Designing a minibinder against a DUF1934 domain-containing protein from Solobacterium

Target sequence: MRISVKLIQYDLLEDKKQILLETNALYDGNTLRYREGNDGGFHQVYFGDDLISFERKADVHTKITLFDDKNGESTVDSQYGKMYMHTKLCHAERCDEYWSVEYQLISNDEVILHQKLRWEFTPVKNI

Starting binder: HISKEFKELAEKAAEAAAGNAEGVIDYLEKTIDPDKPTPLTEELALELASLAFEFVDELKKNGMKLSKEDERKIVKAAQRVAARYRLGKM

In silico complex, binder last:
Amino acid sequence: MRISVKLIQYDLLEDKKQILLETNALYDGNTLRYREGNDGGFHQVYFGDDLISFERKADVHTKITLFDDKNGESTVDSQYGKMYMHTKLCHAERCDEYWSVEYQLISNDEVILHQKLRWEFTPVKNI
Amino acid sequence: HISKEFKELAEKAAEAAAGNAEGVIDYLEKTIDPDKPTPLTEELALELASLAFEFVDELKKNGMKLSKEDERKIVKAAQRVAARYRLGKM
């Protein structure tokens, strides 16, 4: 099913909010797929009961995995090598209108990012 | 392998720092601003996070005297700058 998605980022360490993108996406219950405009970076978001994951496929490949009951992981695979961090899921909720995921990135036992991502869904215009 | 732009970033950060880690951190956050992305700053953010220890080594080559605590602060700041670019934009 095609939907319109607005992705909002809340940086909870800096108290900042910004809209990262607004685009058409493919929604299939637990999976959201979309591209970053003309650049072609491909996103896949999975929001399941036991696992939440985000993936961006481009010249740099990024993946985040989040679990309710244990630390997850984050990887960035680039021309400079691979970077690994741990993740901690803080809060997640979903309904027909949005998905919301709050999590931390952790390196050397220190929180380096604490943010919330919110995907807001609206019907695609013109059909 | 580190880029010319990465070496220049370290050189300018050392010049701007007034001899302390906080000055380096301020310079990095102003120069690699996720609110004003360019292809160059996006690539530098990734290189910086991937090569954070090499960045500290470049600062020392440019005359900075850094404690172990200062080094940890700078590495954390480098990782945070990149996270705001790449992982904050997922």

The site on this DUF1934 protein consists mostly of strands, with hydrophobic residues such as I64, V76, M83 and M85. Target loops add V60 and Y80, while D11, E14 and E110 supply negative charge. The binder meets it mainly through helices 3 and 5. Below, residues belong to the binder unless marked as the target's.

Every structure and binding outcome here comes from computational prediction, not measurement. Each variant is made from, and compared with, the working design, meaning the best so far.

1. Problem: What do S50N in helix 3 and R84E in helix 5 do together? Solution: Predicted affinity falls sharply. S50 only grazes the target, while R84 forms a salt bridge with target D11. The variant has no reliable pose. Glutamate may be repelled by this acidic patch, but neither replacement is tested alone.

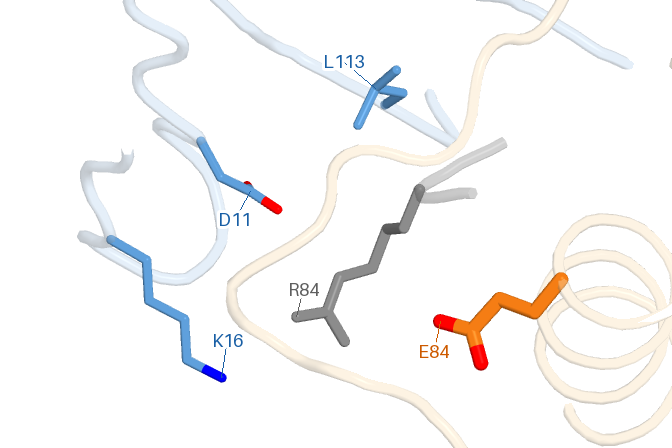
R84E laid onto the earlier pose, with the old side chain gray, the new one orange, and target D11, K16 and L113 blue. The close-ups each come from a single predicted structure, whose polar contacts are dashed; the text follows the consensus of the predictions, so the two can differ.

2. Problem: How do R80W and R84Y, both in helix 5, fare? Solution: They are predicted to impair binding severely. The arginines pair with target E14 and D11, respectively. Uncharged rings probably suit these carboxylates poorly, though the variant cannot be placed with confidence.

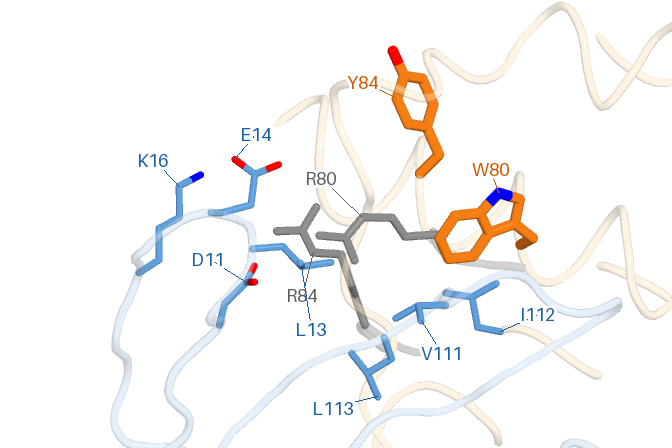
R80W and R84Y with target D11, L13, E14 and I112.

3. Problem: What follows from E47A in helix 3? Solution: It is predicted to be harmless, and the working design stays. Alanine rests against target Y80 as glutamate does, suggesting that this contact needs neither charge nor length.

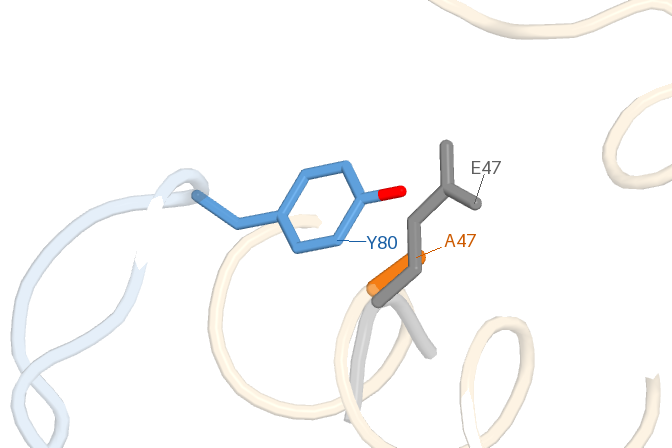
E47A beside target Y80.

4. Problem: What about E47V with S50W? Solution: Predicted affinity falls. The original residues lie by target Y80, and the new contacts are too uncertain to describe. Tryptophan may crowd that loop, or valine, a poor helix former, may unsettle helix 3.

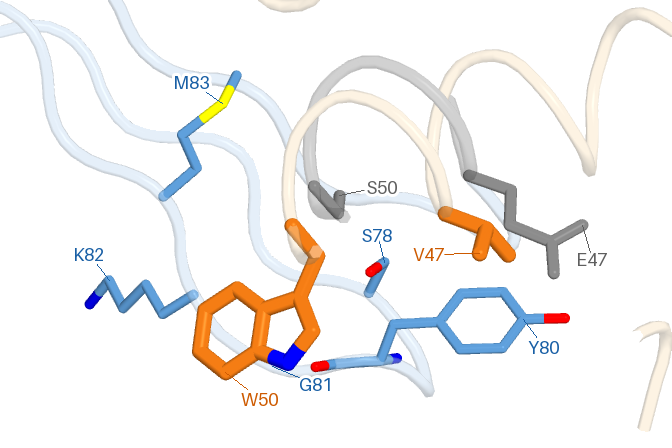
E47V and S50W with target S78, Y80 and M83.

5. Problem: How does helix 5 respond to Q79N with R84K? Solution: Predicted affinity holds steady, and neither is kept. The shorter N79 loses the hydrogen bond to target S107, while K84 pairs with target E14 instead of D11. One salt bridge seems to substitute for the other.

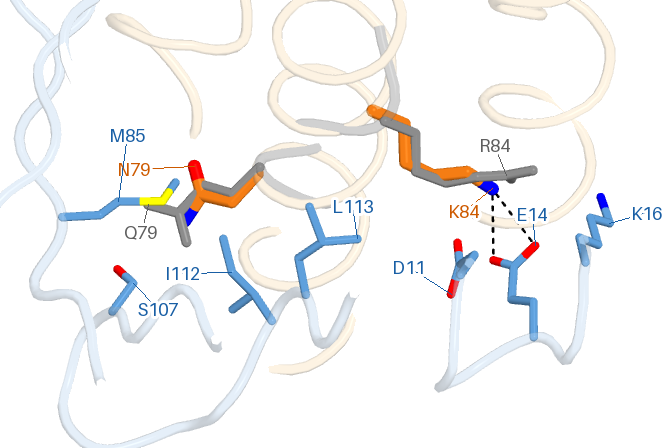
Q79N and R84K with target D11, E14 and S107.

6. Problem: What happens with L87T and M90K, near the binder's C terminus? Solution: The pair is predicted to be harmful. L87 nestles against target T62, I64, V76 and L105, and the loop residue M90 against target F54, E55, T62 and I64. No dependable pose emerges, plausibly because polar side chains suit this largely hydrophobic surface poorly.

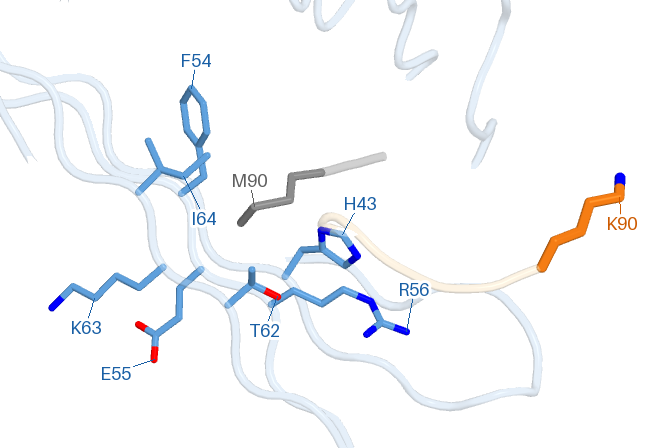
M90K laid onto the earlier pose, with target F54, E55, T62 and I64.

7. Problem: What does A49R in helix 3 do? Solution: It is predicted to impair binding. Alanine's methyl group sits against target M83. There is probably too little room for a long, charged side chain, although arginine's placement is uncertain.

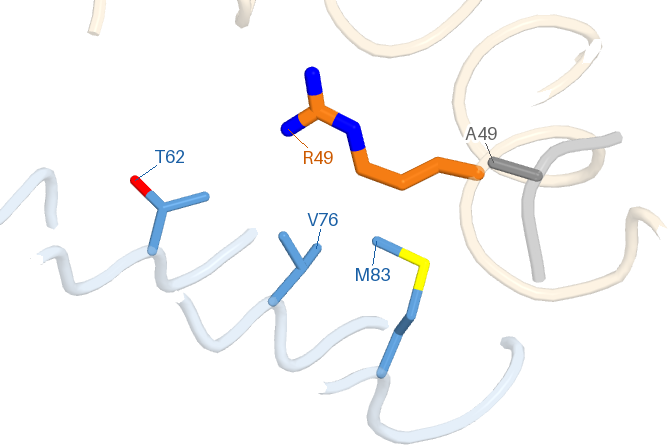
A49R with target T62, V76 and M83.

8. Problem: How does R84K fare alone? Solution: Predicted affinity is about the same, so the working design stands. The salt bridge again moves from target D11 to E14, and lysine also touches target L113. Either basic side chain appears to serve.

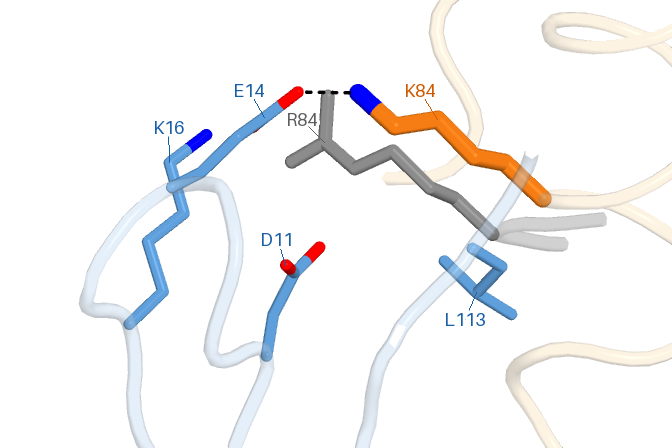
R84K with target D11, E14, K16 and L113.

9. Problem: What results from L46A in helix 3 with Q79M? Solution: A large fall in affinity is predicted. L46 covers target V60, S78 and Y80, and Q79 hydrogen-bonds to target S107. Alanine may leave a gap in the packing, but with two replacements and no trustworthy pose, the cause stays open.

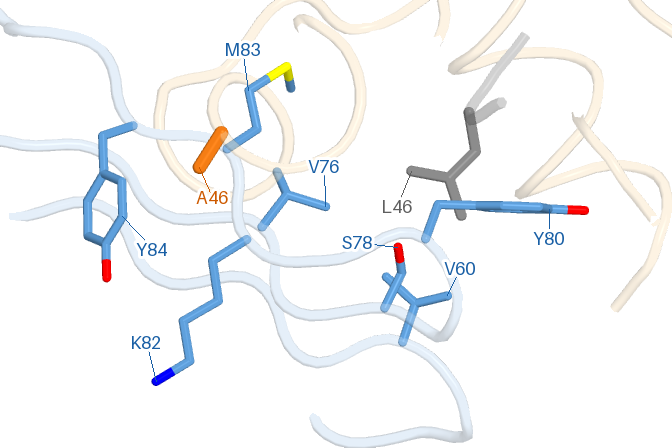
L46A laid onto the earlier pose, with target V60, S78 and Y80.

10. Problem: What do E43K and A49G, both in helix 3, do? Solution: They are predicted to improve binding, and both enter the working design. K43 still touches target Y80 but loses glutamate's hydrogen bonds to target Q79 and Y80. G49 scarcely reaches target M83, which A82 now meets, and S50 gains a hydrogen bond to the backbone of target K82. The helices may settle differently, though neither replacement can be credited alone.

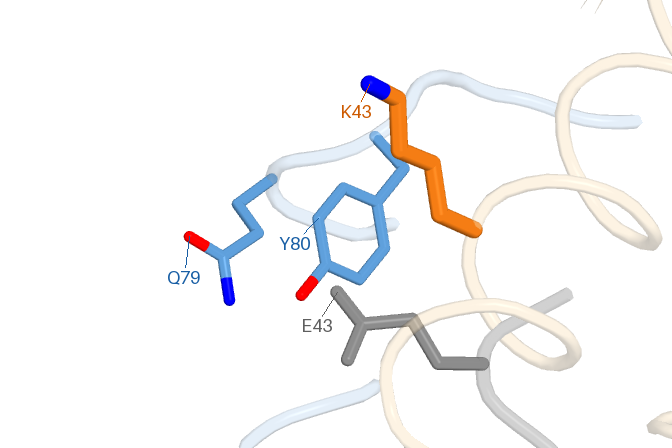
E43K with target Q79 and Y80.

11. Problem: What about S50Y with A83L in helix 5? Solution: Predicted affinity falls. Serine's hydrogen bond to target K82 gives way to tyrosine's bonds to target V76, S78 and G81, and L83 reaches target I112 as well as M85. Meanwhile K43 loses target Y80, and Q79 loses target M85 and S107. The added bulk may displace its neighbours.

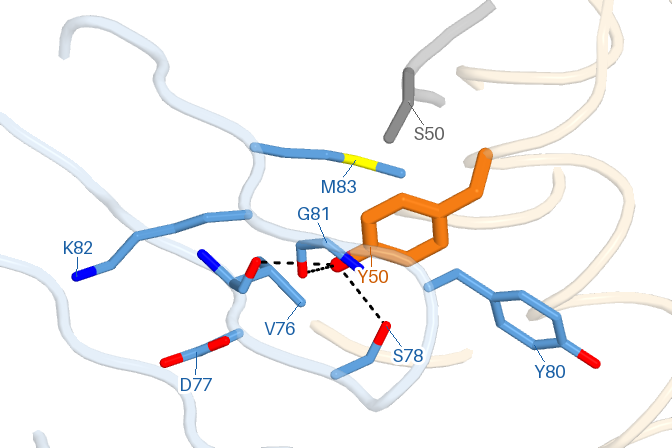
S50Y with target V76, S78, G81 and K82.

12. Problem: How do L46I and R84K fare together? Solution: Predicted affinity rises, and both are carried forward. In the working design leucine touches only target Y80, whereas isoleucine adds target V76 and G81. Position 84 keeps its bridge to target E14 but loses D11. Since R84K alone is neutral in an earlier background, isoleucine's shape is the likelier cause.

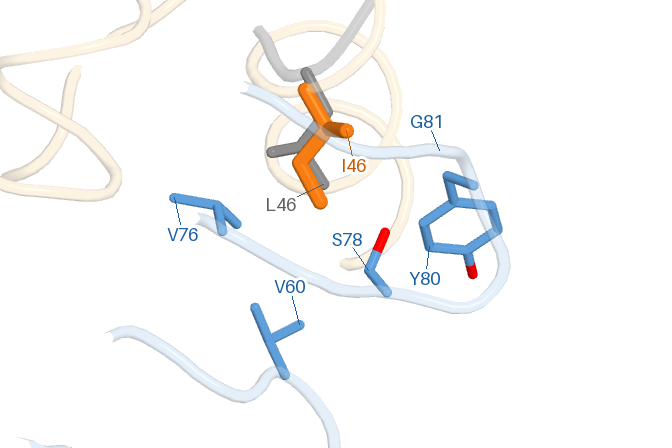
L46I with target V76, Y80 and G81.

13. Problem: What follows from R86F in helix 5? Solution: It is predicted to improve binding greatly and joins the working design. Both side chains lie against target V60 and V76, but arginine brings positive charge close to target R56. Phenylalanine presumably removes that repulsion while suiting the valines. E42 also gains contacts with target V60, S78 and Y80.

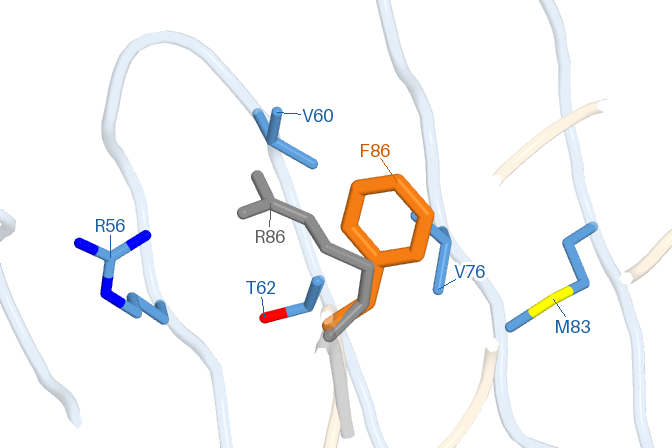
R86F with target R56, V60 and V76.

14. Problem: What happens with I46Y and, in helix 5, A82W? Solution: The pair is predicted to be very harmful. Tyrosine bonds to the backbone of target Y80 but loses isoleucine's contacts with target V76, S78 and K82. W82 spreads from target M83 to V76 and M85, and E42 loses target V60 and S78. Two large rings may overfill a close-fitting interface.

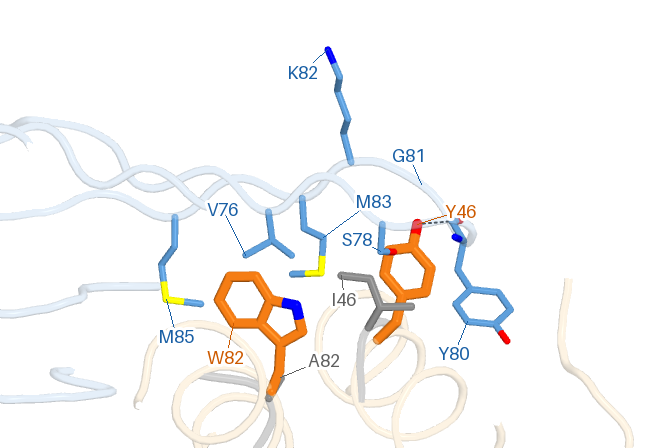
I46Y and A82W with target V76, Y80, M83 and M85.

15. Problem: What does Q79I do? Solution: Predicted affinity barely moves, and glutamine stays. Isoleucine gives up hydrogen bonds to target S107 and N108 but preserves packing against target M85 and I112, so those bonds appear dispensable.

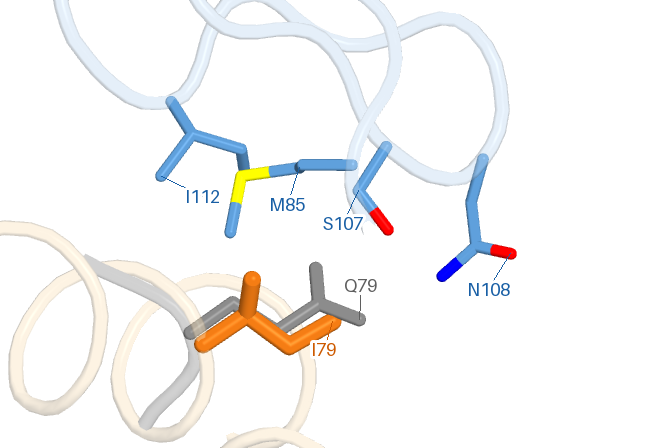
Q79I with target M85, S107, N108 and I112.

16. Problem: How do Q79N and K84N fare? Solution: They are predicted to be harmless, but are not adopted. N79 keeps the hydrogen bond to target S107 and loses that to N108. N84 gives up the bridge to target E14, suggesting that positive charge is optional here, perhaps because R80 serves the same acidic patch.

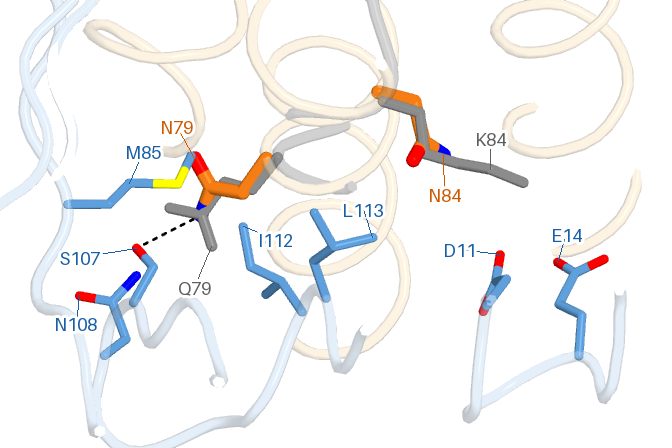
Q79N and K84N with target E14, S107, N108 and L113.

17. Problem: What results from E42I in helix 3 and K76M in helix 5? Solution: Predicted affinity falls steeply. I42 retains target Y80 but loses target V60 and the hydrogen bond to S78. M76 still touches target E110 but cannot form lysine's salt bridge. Either lost polar interaction could be responsible.

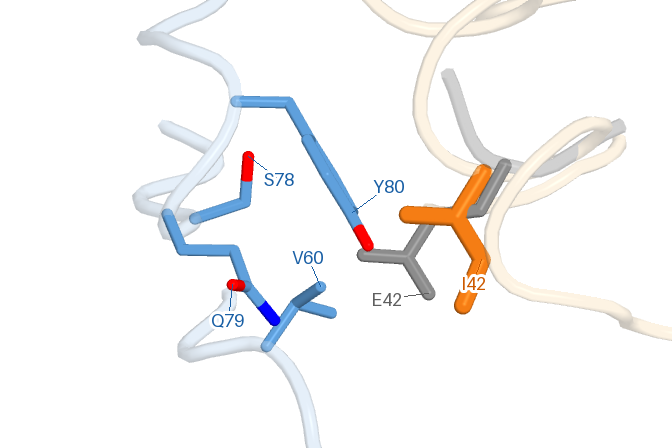
E42I with target V60, S78, Q79 and Y80.

The best design overall is variant 13, which carries E43K, L46I, A49G, R84K and R86F. It has a confidently modelled interface and is predicted to bind far better than the start.

Final sequence: HISKEFKELAEKAAEAAAGNAEGVIDYLEKTIDPDKPTPLTEKLAIELGSLAFEFVDELKKNGMKLSKEDERKIVKAAQRVAAKYFLGKM

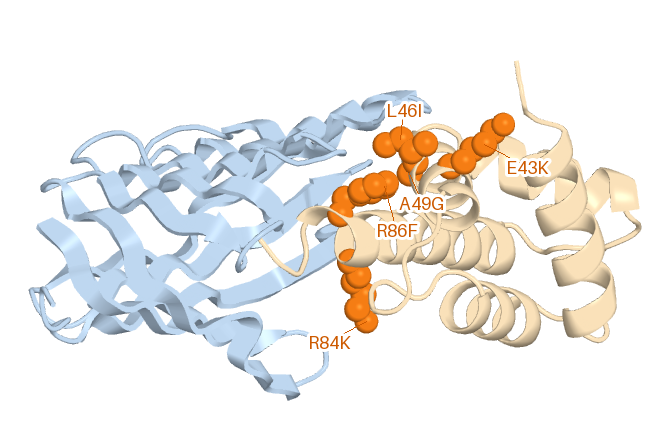
The final complex, with the target pale blue, the binder pale orange, and side chains that differ from the start as orange spheres.

The predictions favor a hydrophobic centre of well-fitted side chains. The clearest preference is phenylalanine over arginine at 86, against target V60 and V76 and near R56. Isoleucine appears to suit 46, beside the target's Y80 loop, and a small residue suits 49, by target M83. L87 and M90 cover the surface around target T62 and I64.

Around that centre, the favored design keeps complementary polar groups: E42 for target S78, R72 and K76 for target E110, and R80 for target D11 and E14. Other positions are more forgiving, with 47 accepting alanine, 79 isoleucine or asparagine, and 84 lysine or asparagine.

The predictions disfavor arginine at 49 or 86. On the weaker evidence of paired replacements, they also argue against added bulk at 50, 82 and 83, alanine or tyrosine at 46, glutamate at 84, aromatic rings at 80 and 84, polar residues at 87 and 90, and hydrophobic ones at 42 and 76.